Client: One aspartate stands out on a helix of the target, met by a pair of arginines from my nanobody. The target is an FkbM family methyltransferase from Mycobacterium tuberculosis.

Target: MQRSASTDPLWECRRCALGDVDGTISINVAGNEGASSSVLPMLKRHQDAFPPANYVGAQRVPIHRLDSVAADVLRPNDIAFLKIDVQGFEKQVIAGGDSTVHDRCVGMQLELSFQPLYEGGMLIREALDLVDSLGFTLSGLQPGFTDPRNGRMLQADGIFFRGSD

Starting nanobody: QVQLVESGGGLVRTGGSLRLSCAASGSILRRYRLKWYRQAPGLQREWIATIRKLLPNDYASSVEGRFTGSRENEETVYLYLNNLEPEDTAVYYCEVSGFRRRRIYWGQGTQVTVSS

Folding the sequences together gives this model.
């Protein structure tokens, strides 16, 4: 992951978590090459649906507000599309990015959970209400994580843009 | 048409409390961000609070812990001013802004005067 960013002038990587505070936090590292890593405890439903995602360790990393990082990365006239894939910490990322989301973002992609997969993570109803309150409208929905044991969809990606409605 | 009206200002003694309200027409609070500002005589307008629907509010350090905002409904937001000091004397404004602040609506302001 970092190798691509270090060799591509259009790509920049920062080694930190995003949330609603600046500081240091412990992140749980998942066994599926880190793909399901999260600040939050993983719930049994997720563990049973995809055992390779089980946590195998923890790591201390910097955590920053999105607004702090965006001030460093975005030029004054840049507009942004925000893709959030933080495995249950989506609300905290958005809370830390009030100015960036409201002033810079024309759209976002948010992972939506139909069932609890991480302790304290937003479910789809709350997530849709939150992004609506920020001025975004759901524009697309892509299937995501599905429990292979029963075919139940557990997550989908929501694609949102600012609407005139 | 869009209208913002602040109310609830007045004269209060040091240590006192007031509740300001911002009434908005046209359901603009549904998708627009509401902020409170104040302007003391001879000074620039100062941001003091951002009121959010489903996220925690933000406050300037000068008022954090003393002022509390709440969203009553789609048309009304309150700002509770507690433990007021003479330096809190100012005209208080609510501001509602859209994406990238392309549309900015201000109320007429409400005067708060804190006497020693």
């Amino acid at each position: 992951m970092q190798r691509s960013a270090s060799t591509d002038p259009l790509w920049e990587c920062r080694r930190c978590a995003l949330g609603d505070v600046d500081g240091t936090i412990s992140i749980n590292v998942a066994g599926n090459e880190g793909a399901s890593s999260s600040v939050l405890p993983m719930l049994k439903r997720h563990q049973d649906a995809f055992p390779p995602a089980n946590y195998v360790g923890a790591q201390r990393v910097p955590i920053h507000r999105l607004d702090s990082v965006a001030a460093d990365v975005l030029r004054p006239n840049d507009i942004a599309f925000l893709k959030i894939d933080v495995q249950g910490f989506e609300k905290q990322v958005i809370a830390g990015g009030d100015s960036t989301v409201h002033d810079r973002c024309v759209g976002m992609q948010l992972e939506l959970s139909f069932q609890p997969l991480y302790e304290g993570g937003m479910l789809i109803r709350e997530a849709l209400d939150l992004v609506d309150s920020l001025g975004f409208t759901l524009s697309g929905l892509q299937p995501g994580f599905t429990d292979p044991r029963n075919g139940r969809m557990l997550q989908a990606d929501g694609i949102f843009f600012r609407g005139s409605d | 048409q869009v209208q913002l009206v602040e109310s609830g200002g007045g004269l209060v003694r040091t240590g006192g409390s007031l509740r300001l309200s911002c009434a908005a027409s046209g359901s603009i609070l549904r998708r627009y961000r509401l902020k409170w500002y104040r302007q003391a005589p001879g000074l620039q307008r100062e941001w003091i609070a951002t009121i959010r629907k489903l996220l925690p509010n933000d406050y300037a350090s000068s008022v954090e812990g003393r002022f509390t905002g709440s969203r009553e409904n789609e048309e009304t937001v309150y700002l509770y001013l507690n433990n007021l000091e003479p330096e809190d004397t100012a005209v208080y404004y609510c501001e509602v802004s859209g994406f990238r602040r392309r549309r900015i609506y201000w109320g007429q302001g409400t005067q708060v005067t804190v006497s020693s």

Consultant: That is target D98, facing binder R33 and R52, with each chain numbered sequentially. All structures here, and all verdicts on binding, are computed rather than measured. Each mutant is compared with the template, the best design so far.

Client: Might F99L be expected to bind more poorly?

Consultant: Yes, poorer binding is expected. Binder F99, in CDR3, rests against target D103, R104, C105, V106 and R162. The mutant has no reliable pose; perhaps leucine is too small to cover that surface.

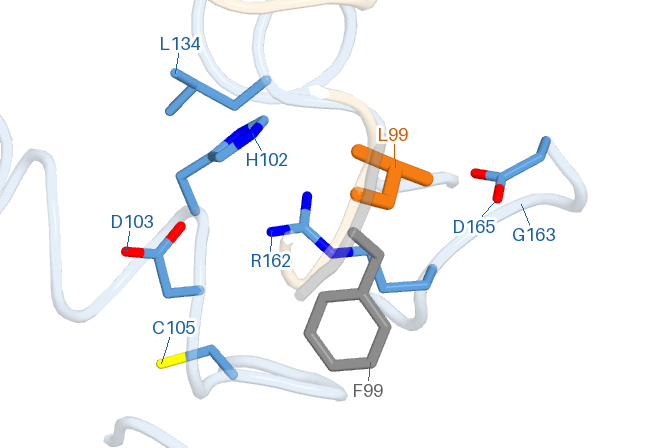
F99L near target D103, C105 and R162, with the old side chain gray, the new one orange and target residues blue. The close-ups each come from a single predicted structure, whose polar contacts are dashed; the description keeps to bonds found in a majority of the models.

Client: Say what S97T/R100T does to the modelled interaction.

Consultant: It loosens it. In CDR3, S97 has no stable contact, while R100 lies against target I79 and D103. Threonine may lack arginine's reach, but the mutant cannot be placed confidently, and either change could be responsible.

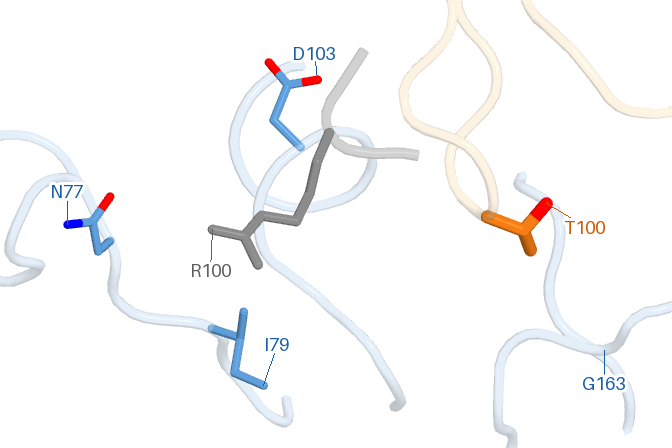
R100T overlaid on the template's pose, near target I79 and D103.

Client: Does R33T/L55V represent an improvement?

Consultant: No, a large predicted regression. R33, in CDR1, forms salt bridges with target D98 and D103 and leans on H102. L55, in CDR2, nestles against target K91, A95 and L130. Both replacements are shorter, one removes a charge, and no dependable pose remains to separate their effects.

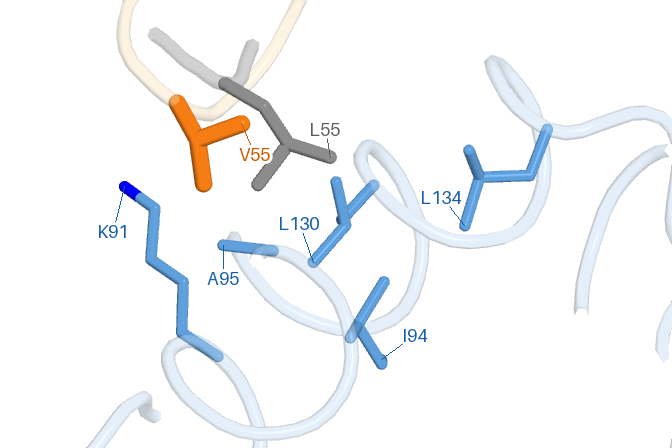
L55V overlaid on the template's pose, near target K91, A95 and L130.

Client: If you tried G98K, what would you anticipate?

Consultant: A predicted improvement, so it becomes the template. Binder G98, in CDR3, only grazes target H102, and the lysine finds no lasting partner. Elsewhere, binder R31 gains a hydrogen bond to the target's F136 backbone, and R33 settles against target D98 while losing its D103 salt bridge. The benefit may be indirect, through loop shape or charge.

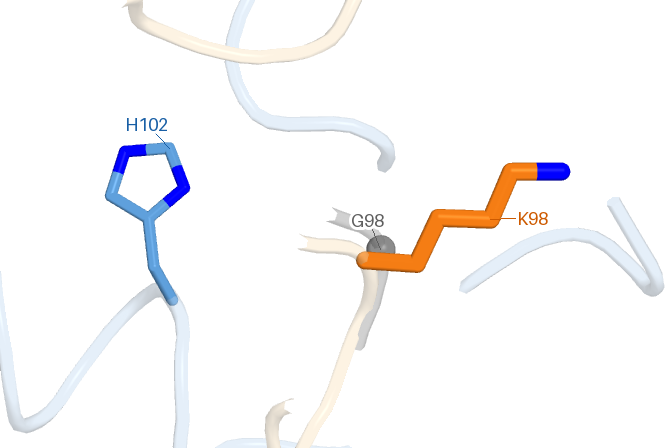
G98K beside target H102.

Client: How would you describe the impact of D58S?

Consultant: Negligible, by prediction, so the template stays. Binder D58, in CDR2, forms a salt bridge with target R65, whereas serine makes no steady contact. That bridge seems to add little.

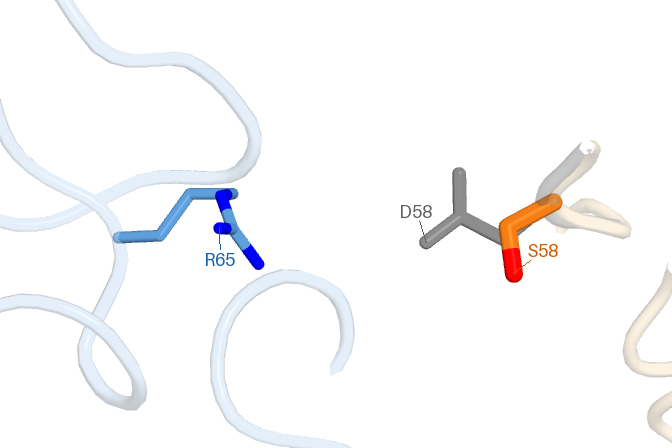
D58S beside target R65.

Client: Is binding preserved in R52D?

Consultant: No, it's predicted to fall sharply. R52, in CDR2, pairs with target D98 and hydrogen-bonds to the A95 backbone. Aspartate cannot donate that bond and probably repels D98. No convincing pose emerges.

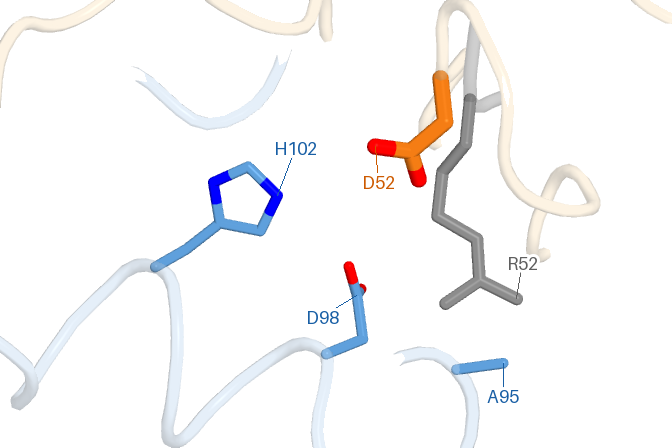
R52D near target A95 and D98.

Client: Might R33D/D58H be expected to bind more poorly?

Consultant: Yes, it should be weaker. Binder D33 loses the arginine's salt bridge with target D98 and its contact with H102. Binder H58 trades the R65 salt bridge for hydrogen bonds to target R65 and D98. These might cushion the loss, though the pair doesn't isolate either change.

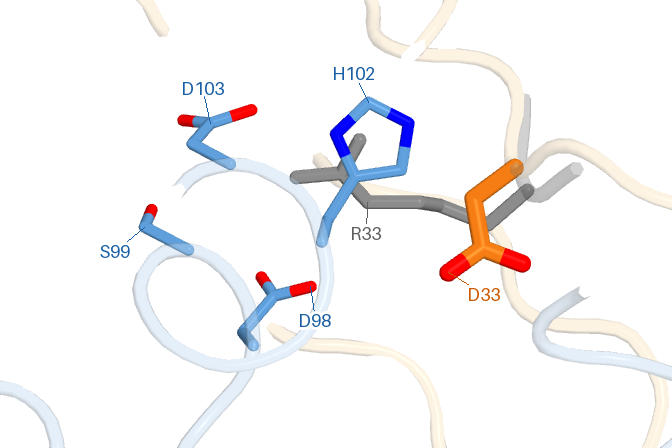
R33D near target D98 and H102.

Client: Say what R33V does.

Consultant: It greatly loosens the modelled interaction, leaving the pose uncertain. Valine can neither pair with target D98 nor, presumably, reach across H102. As a lone change, it shows how much the model depends on this arginine.

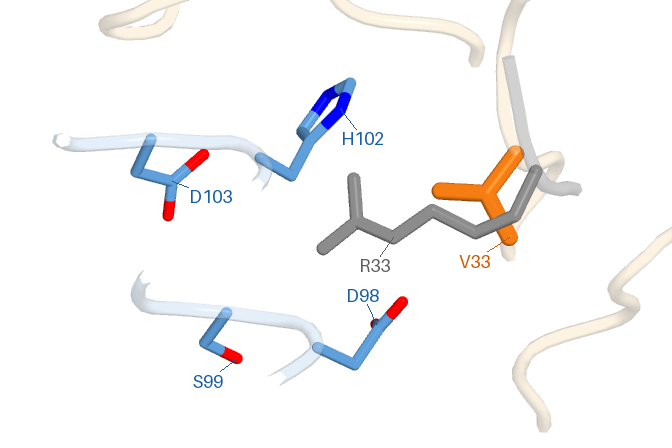
R33V near target D98 and H102.

Client: Does L55F/F99Y represent an improvement?

Consultant: No, a steep predicted regression, without a trustworthy pose. Binder L55 fits against target K91, A95 and L130, and F99 against H102 through V106 and R162. An added ring or hydroxyl could crowd either spot; which matters more is unresolved.

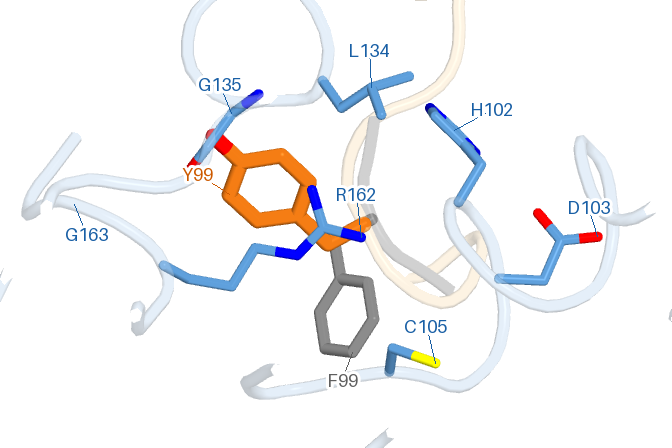
F99Y near target H102, C105 and R162.

Client: What would you anticipate from L55M?

Consultant: A decline in predicted binding. Methionine keeps leucine's contacts and adds target I94, but binder R52 loses its hydrogen bond to the A95 backbone. The longer, more flexible chain may unsettle CDR2.

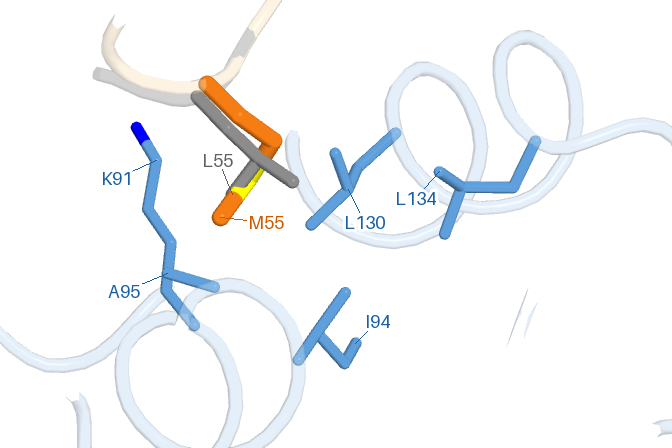
L55M among target K91, I94, A95 and L130.

Client: How would you describe the impact of L54P?

Consultant: Strongly negative, the prediction suggests. L54, in CDR2, lies on target D129 and L130. Proline shrinks that hydrophobic contact and constrains the backbone, either of which could explain why no clear pose is found.

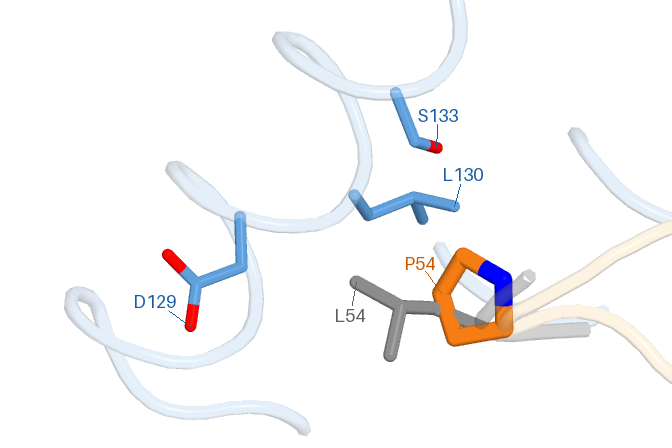
L54P near target D129, L130 and S133.

Client: Is binding preserved in R100Y?

Consultant: Preserved and improved in the model, giving a new template. Binder R100 touches target I79 and hydrogen-bonds to the N77 backbone. Tyrosine keeps I79, spreads over D103 through V106 and R162, and hydrogen-bonds to the backbones of H102 and C105. Binder F99 gains target L134 and G135 while leaving D103, and binder R31 loses its bonds to the G135 and F136 backbones. Broader aromatic coverage probably outweighs those losses.

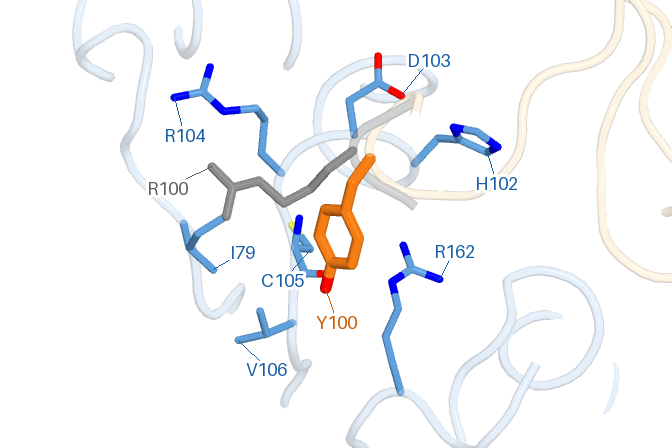
R100Y among target I79, H102, C105, V106 and R162.

Client: Might L55Y/D58A be expected to bind more poorly?

Consultant: Yes, much poorer binding is expected, with no reliable pose. Alanine gives up the bridge to target R65, which serine lost harmlessly. That casts suspicion on tyrosine's bulk against target K91, A95 and L130, without proving it.

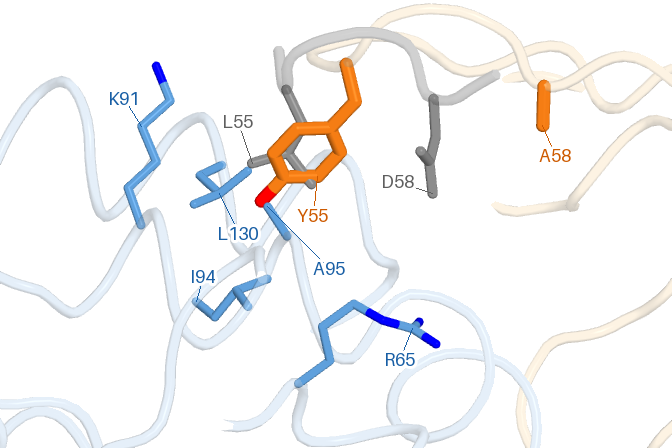
L55Y/D58A near target R65, K91, A95 and L130.

Client: Say what R33L does.

Consultant: It loosens the predicted interaction severely, and the placement becomes doubtful. In this template, R33 hydrogen-bonds to target H102 as well as touching it and pairing with D98. Leucine offers neither charge nor a side-chain donor, so hydrophobic bulk seems no substitute.

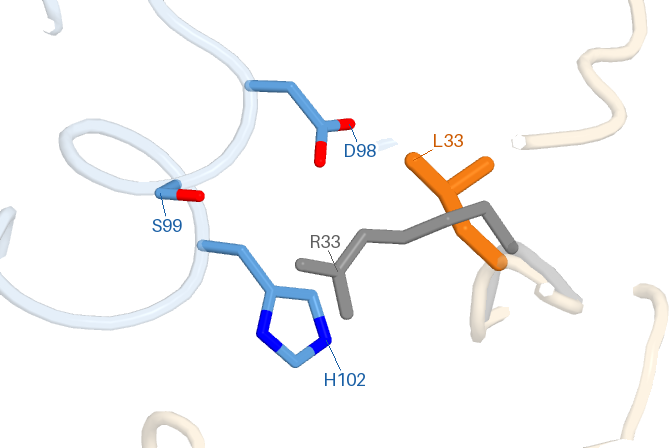
R33L overlaid on the template's pose, near target D98 and H102.

Client: Does D58M/R101G represent an improvement?

Consultant: Yes, a large predicted improvement, and both changes enter the template. Binder M58 gives up the R65 bridge and rests on target D98. In CDR3, R101's packing against target D103 gives way to a hydrogen bond from glycine's backbone, while binder Y100 loses some packing on R104 and C105. Removing an acid near D98 may help, as may a more flexible loop, but neither change can take the credit alone.

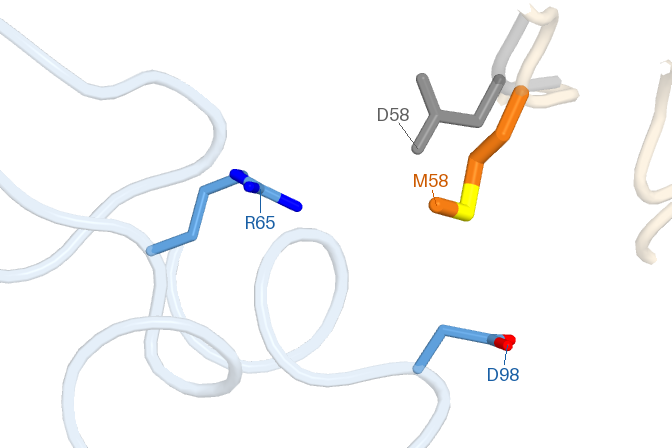
D58M near target R65 and D98.

Client: And what would you anticipate from R33V/R52M?

Consultant: A steep predicted decline, with no credible pose. Both salt bridges to target D98 go, along with the arginines' hydrogen bonds to H102 and A95. Since R33V was already damaging alone, this says little about methionine.

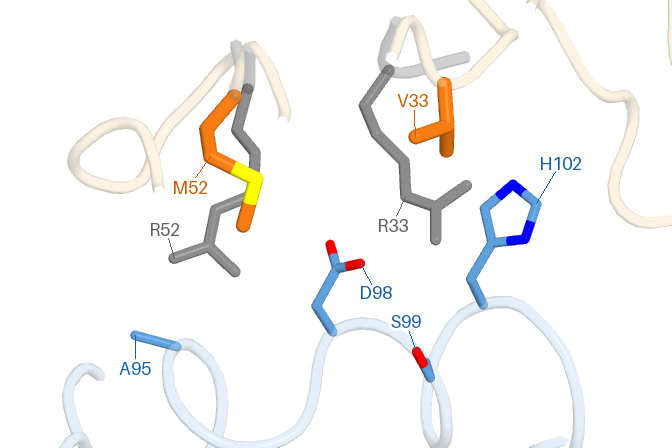
R33V/R52M overlaid on the template's pose, near target A95, D98 and H102.

Client: Which design comes out best?

Consultant: The one carrying D58M/G98K/R100Y/R101G. It is predicted to bind far better than the start, with a confidently modelled interface.

Final nanobody: QVQLVESGGGLVRTGGSLRLSCAASGSILRRYRLKWYRQAPGLQREWIATIRKLLPNMYASSVEGRFTGSRENEETVYLYLNNLEPEDTAVYYCEVSKFYGRRIYWGQGTQVTVSS

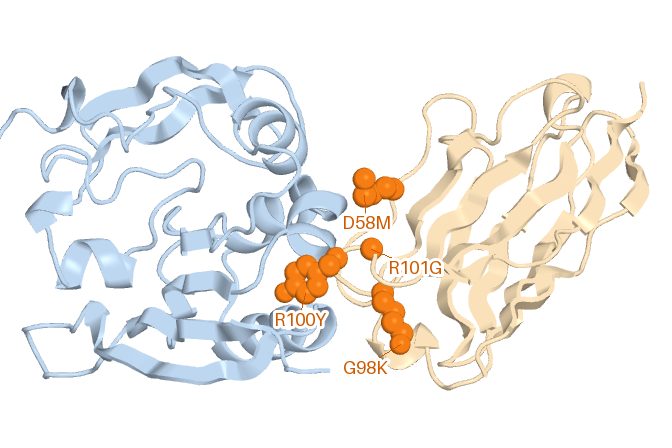
The final complex, with the target pale blue, the binder pale orange and side chains that differ from the start as orange spheres.

Client: So what does this target want from a binder?

Consultant: The predictions favor arginines at binder positions 33 and 52, both pairing with target D98 and reaching H102 and A95 respectively. They favor leucines at 54 and 55, against the helical surface around target A95 and L130. In CDR3, they favor phenylalanine at 99, over target H102, L134 and R162, and tyrosine at 100, combining packing with hydrogen bonds to the target's backbone. Lysine at 98 helps for unclear reasons, methionine at 58 and glycine at 101 are supported as a pair, and the bridge to target R65 looks dispensable.

They disfavor acidic or hydrophobic replacements for the arginines facing D98, proline at 54 and leucine at 99. At 55, even methionine falls short, and every paired mutant with valine or an aromatic ring there fares much worse.